# Side-chain substitutions in a minibinder against a DUF309 domain

The surface covered by the binder was formed mainly by helices of the target, a DUF309 domain-containing protein from Pirellulales, with loops at its edges. It mixed exposed aliphatic and aromatic side chains with lysines, arginines and glutamates. The structures and outcomes described here were computed, so they are plausible predictions that no experiment has confirmed.

Target sequence: MERPRYTDRPLPPYSYVPRHTPHPVSNPLGHMFGQHTARPAPLIPERWADSDEFRYGVDLFNHGFYWEAHEAWESLWLAAGRQGPTAIWLKALIKLAAALVKLREGSSIGALRHALRVQQLIVELRTSIPAESNRYCGLEIAAVAELTRQVIVVAERGPLPEHPLATLRQCLELN

Starting sequence of the 67-residue minibinder: QFFSFFSKKSTIKRLFARLMQKYDDDSDDDASDIDESDEIDEIIEELKELIGPEEIIKLLKLYSARQ

At the outset, the binder's acidic second and third helices and their adjoining loops faced the target's basic K91, K102, R113 and R117. Its fourth helix lay along target L112 and L116. Each step altered the current lead, meaning the best design up to that point, and was compared with it.

## 1. E45D

With E45D, predicted affinity was essentially unchanged, and the starting design remained the current lead. Binder E45, in the third helix, had rested against target I109, whereas the shorter aspartate made no persistent contact. The binder shifted, and its D41 traded a salt bridge with target K102 for one with R19, while binder D24 and E36 found basic partners. These exchanges may have offset one another.

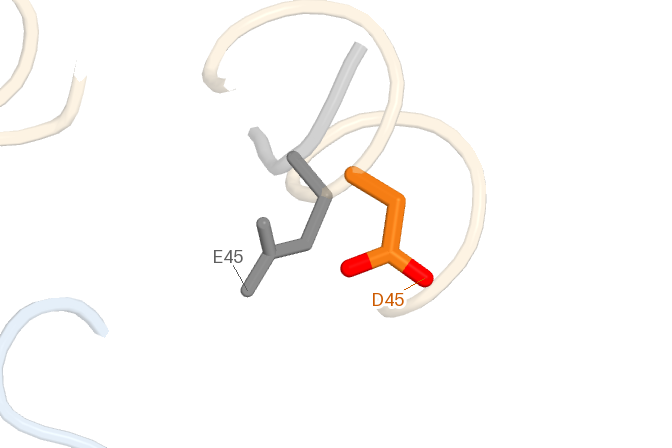
E45D, with the old binder superposed on the new pose and no target residue near enough to draw; close-ups show the old side chain in gray, the new one in orange and target residues in blue. The close-ups each come from a single predicted structure, whose polar contacts are dashed; the text goes by what most predictions agree on, which may be fewer bonds.

## 2. D35E+D38Q

The modelled interaction got stronger with D35E+D38Q, and the pair was carried forward. Binder D35, in a loop, had only grazed target Y16 and H23. The longer glutamate hydrogen-bonded to Y16 and lay against P18. In the third helix, binder D38 had paired with target K102 but also sat near the like-charged E105, and neutral glutamine gave up both interactions.

The binder moved again, bringing its D33 against target H70, K95 and H114. Longer reach, relief of repulsion and the new placement could all have contributed, and neither substitution could be credited alone.

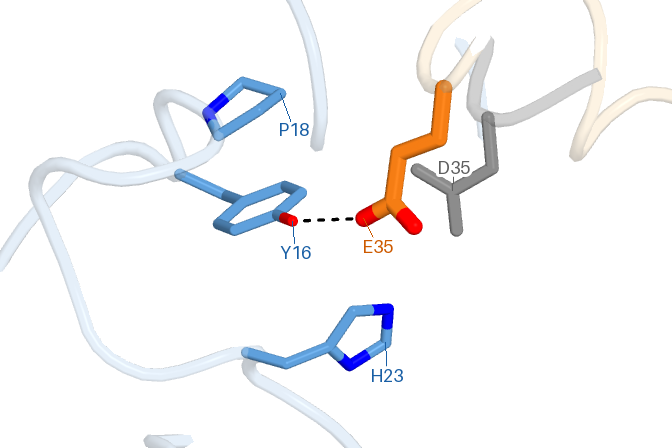
D35E beside target Y16, P18 and H23.

## 3. S27D

S27D was predicted to boost binding and joined the current lead. The serine, in the binder's first helix, had scarcely reached target K91. Aspartate formed salt bridges with target K91, K95 and R117, packed against R117 and made a backbone hydrogen bond with K91. The likely explanation was charge complementarity, since a carboxylate now occupied a cluster of positive groups that serine could not neutralize.

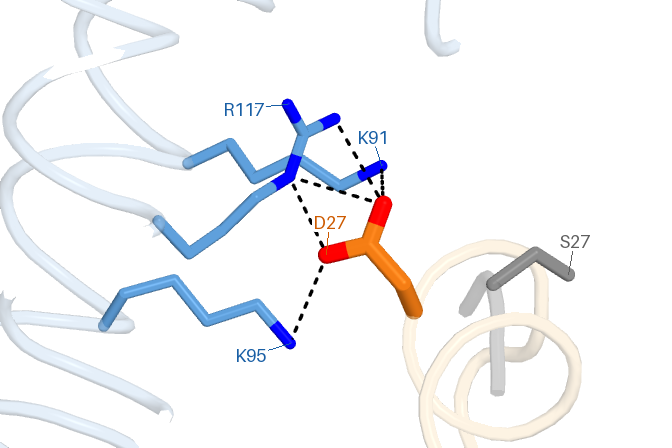
S27D among target K91, K95 and R117.

## 4. Y23Q

Predicted affinity was lower with Y23Q, which was not kept. In the first helix, binder Y23 had packed against target R113 and made a backbone hydrogen bond with it. Glutamine hydrogen-bonded to R113 but lost the packing, and binder D27 lost its salt bridge to target K91. An aromatic ring offers arginine a broad, flat face, which may also have helped to hold the neighboring binder residues in place.

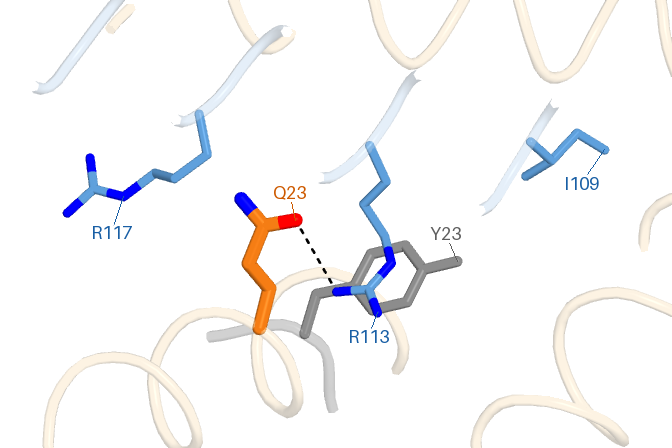
Y23Q with target I109, R113 and R117.

## 5. Y23Q+S64N

Y23Q+S64N was also expected to hurt, so the current lead stood. Binder N64, in the fourth helix, retained the serine's contact with target L116 and hydrogen bond to Q120, and added packing against Q120. That did not rescue the design. This time binder Q23 did pack against target R113, yet the salt bridge from binder D27 to target K91 was again absent. Mere contact with R113 thus seemed a poor replacement for the tyrosine ring.

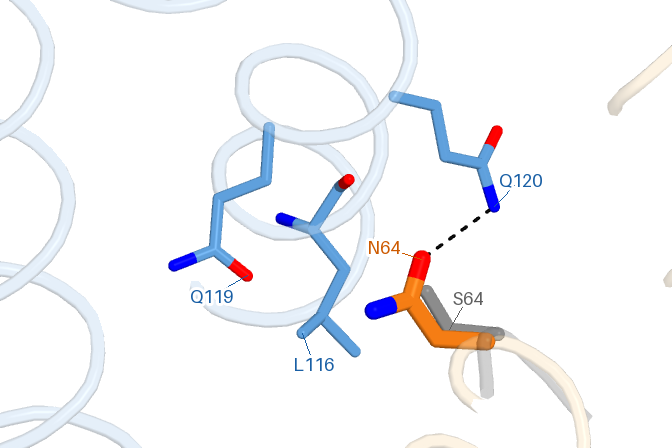
S64N with target L116, Q119 and Q120.

## 6. D30H+L60M

D30H+L60M left the modelled interaction about as strong as before and was set aside. In the second helix, histidine gave up binder D30's salt bridge to target R82 and only brushed W77, R82 and K91. In the fourth, the flexible methionine extended position 60's packing from target L112 to I109 and R113. Both substitutions may have been neutral, or a gain may have masked a loss.

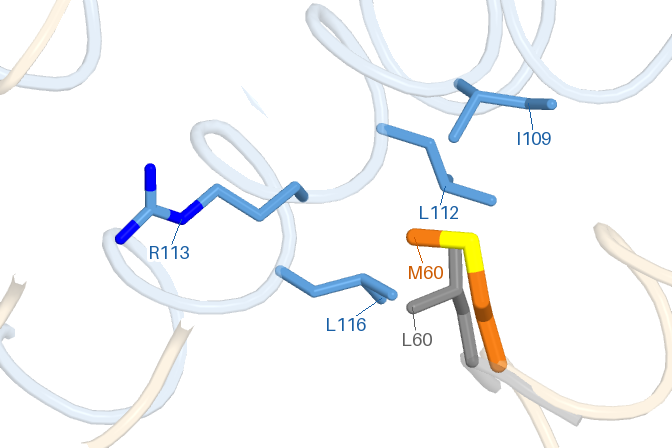
L60M with target I109, L112, R113 and L116.

## 7. D33E

D33E made no appreciable difference to predicted affinity and was not adopted. Binder D33, in the second helix, had hydrogen-bonded to target H70, formed a salt bridge with K95 and contacted H114. Glutamate held none of these steadily, although binder S32 gained a backbone hydrogen bond with target E74. The contacts did not readily explain so small an effect, which suggested that the aspartate's interactions were replaceable in this design.

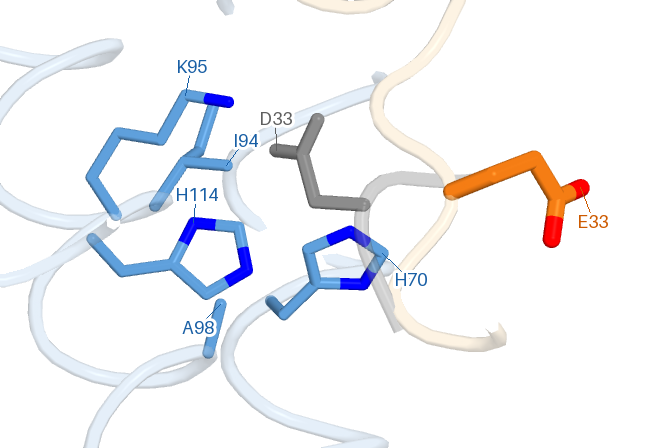
D33E with target H70, I94, K95, A98 and H114.

## 8. D30L

Predicted affinity was much higher with D30L, which became part of the current lead. In place of the salt bridge to target R82, the leucine packed against target E74, W77 and I94 and made a backbone hydrogen bond with H70. Nearby, binder D28 gained contact with target W77, and binder D33 with A98.

The tryptophan and isoleucine offered a nonpolar patch, where burying a carboxylate would be costly and burying leucine favorable. Covering that patch was probably worth more than the lost ion pair, and it appeared to seat the surrounding segment more closely.

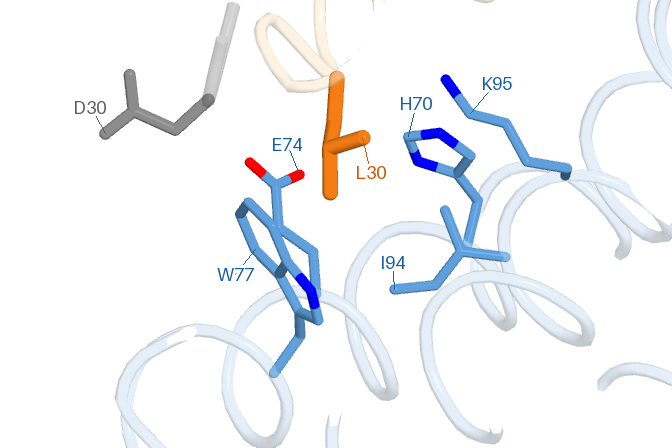
D30L with target H70, E74, W77, I94 and K95, the old binder superposed on the new pose.

## 9. L30A+I34Y

L30A+I34Y was predicted to diminish binding sharply and was discarded. Alanine at binder position 30 touched only target L78, abandoning the W77 patch. Binder I34, one helical turn away, had nestled among target P18, W67, H70, A98 and V101, but tyrosine retained only A98. One side chain was plausibly too small and the other too large, though their shares of the loss could not be separated.

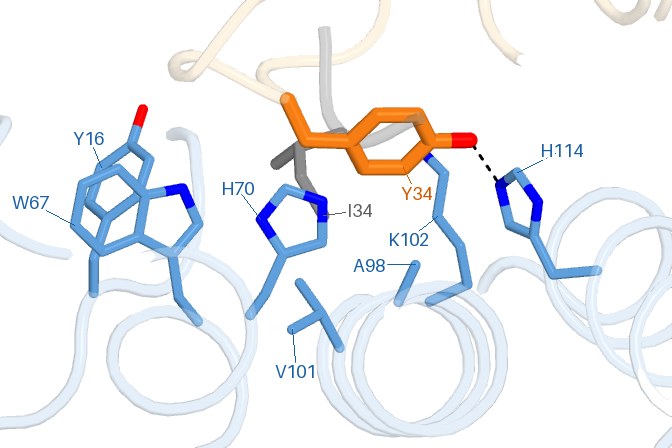
I34Y with target Y16, W67, H70, A98, V101, K102 and H114.

## 10. I44V

The modelled interaction was much the same with I44V, and the current lead kept its isoleucine. Binder I44, in the third helix, had packed against target I109, which the shorter valine hardly reached. Nothing else changed notably, so this contact probably contributed little.

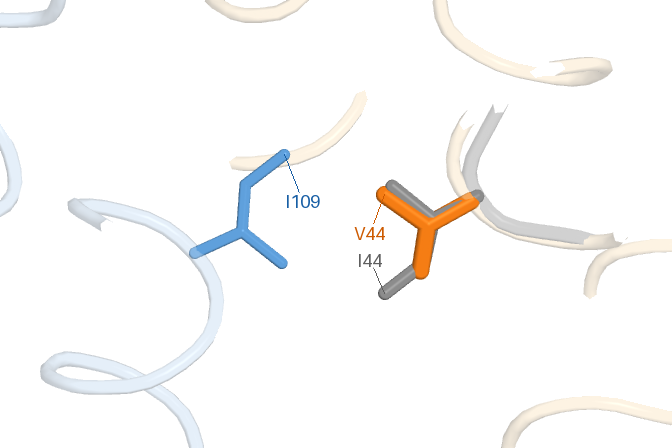
I44V beside target I109.

## 11. L30I+Q67W

With L30I+Q67W, the modelled interaction got far weaker, and neither substitution was retained. Binder I30 still packed against target E74, W77 and I94 and also lay against H70, but the backbone hydrogen bond with H70 was gone. At the binder's C-terminus, tryptophan lay on target L116 and Q120, where glutamine had only skimmed Q120.

These contacts did not account for so large a drop. Isoleucine branches next to the backbone and may have suited the second helix poorly, but the tryptophan could equally have been responsible.

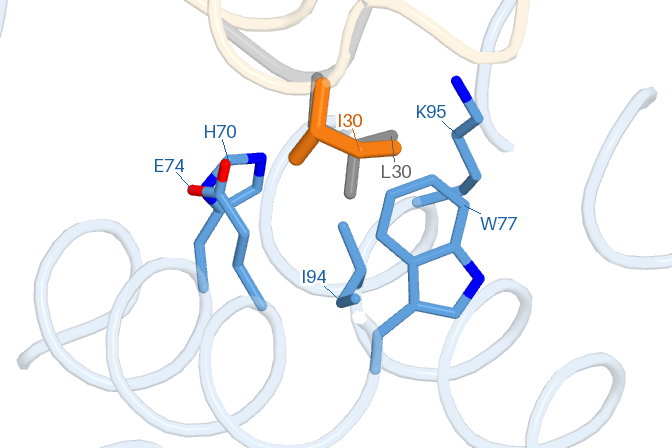
L30I with target H70, E74, W77, I94 and K95.

## 12. D26E+D33F

D26E+D33F lowered predicted affinity and was dropped. Binder position 26, in the first helix, stayed at the margin of the interface near target R113. Phenylalanine at binder position 33 lost the hydrogen bond to target H70 and the salt bridge to K95, and packed instead against H70, E74, W77 and I94. This was the site of binder L30, which lost its contact with target I94 and its hydrogen bond with H70. Competition for one patch was a reasonable reading, although D26E was not tested alone.

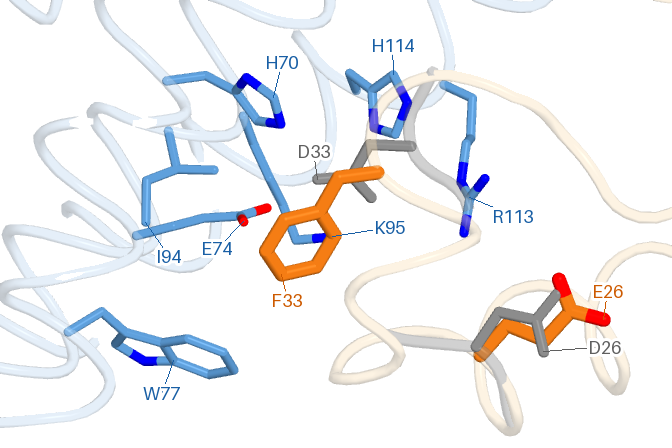
D33F and D26E with target H70, E74, W77, I94, K95, R113 and H114.

## 13. D33Y

D33Y was expected to hurt binding severely, leaving the current lead in place. The tyrosine packed against target I94, K95 and H114 but lacked the aspartate's hydrogen bond to H70 and salt bridge to K95. Binder L30 again lost its backbone hydrogen bond with target H70. Glutamate had shed the same polar contacts at no evident cost, albeit before L30 was present, so the bulk of a ring beside the leucine seemed the likelier problem.

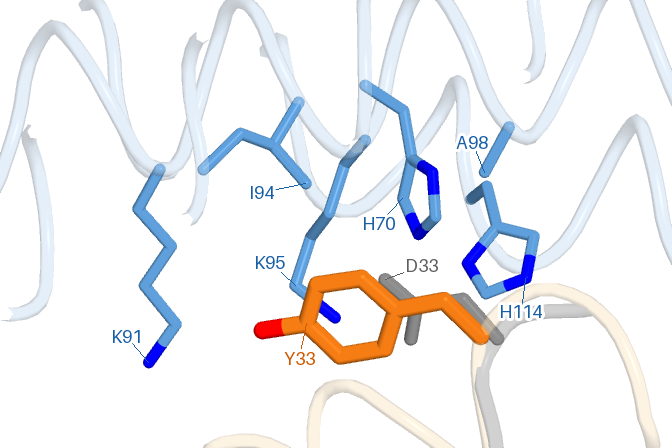
D33Y with target H70, K91, I94, K95, A98 and H114.

## 14. L60I

The modelled interaction weakened with L60I, which was not taken up. Both side chains packed against target L112, so the local contacts offered no explanation. Elsewhere, binder K61 lost its packing on target E156, and binder D33 and E36 lost polar contacts with target H70 and R113, respectively. Since the unbranched methionine had been tolerated alongside D30H, branching near the backbone may have disturbed the seating of the fourth helix.

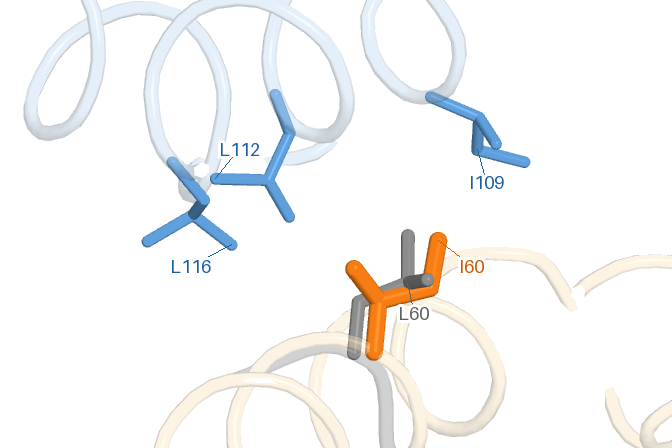
L60I with target I109, L112 and L116.

## 15. D28W

Predicted affinity was far lower with D28W, and it was rejected. Binder D28, in the loop before the second helix, had touched target W77 and formed a salt bridge with K91. Tryptophan made only glancing contact with W77 and R82. Binder L30 moved toward target K91 and K95, losing its packing on E74 and its hydrogen bond with H70. The large ring apparently both removed a useful charge and displaced the leucine.

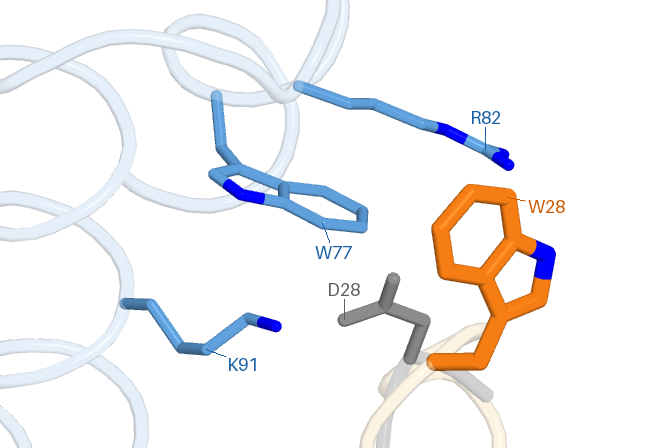
D28W with target W77, R82 and K91.

## The resulting design and the target's preferences

The best design overall was that of step 8, carrying S27D+D30L+D35E+D38Q. Its predicted affinity was far higher than that of the starting design, and its interface was modelled with confidence.

Final sequence: QFFSFFSKKSTIKRLFARLMQKYDDDDDDLASDIEESQEIDEIIEELKELIGPEEIIKLLKLYSARQ

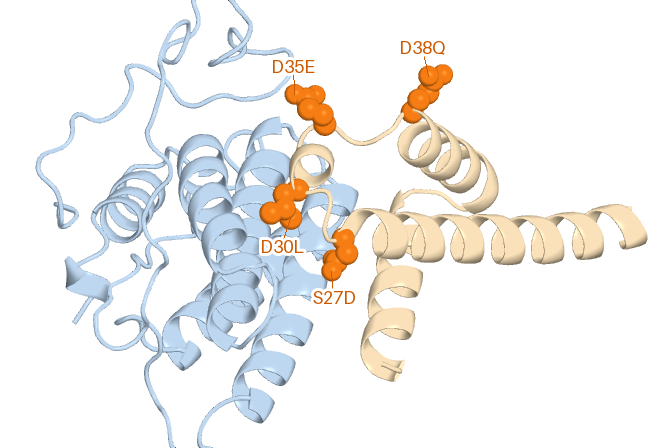
The whole final complex, with the target in pale blue, the binder in pale orange and the side chains that differ from the start as orange spheres.

The predictions favored an aliphatic center bordered by acidic residues. At the center, leucine at binder position 30 covered target W77 and I94 and gave the largest gain, while binder I34 lay among target W67, A98 and V101. At the border, aspartates at binder positions 27 and 28 matched the target's K91, K95 and R117 cluster, and binder E36 paired with target K102 and R113. Tyrosine was preferred to glutamine at binder position 23, against target R113, and leucine to isoleucine at 60, against target L112. Glutamate at binder position 35 and glutamine at 38 were supported only as a pair, and positions 44 and 45 tolerated shortening.

The predictions argued against aromatic rings at binder positions 28 and 33, where they appeared to crowd the leucine. Designs with alanine or isoleucine at 30, tyrosine at 34 or tryptophan at 67 also fared badly, though each of these was seen only in combination. Nonpolar substitutions were favored where the side chain fitted an uncovered patch without dislodging its neighbors.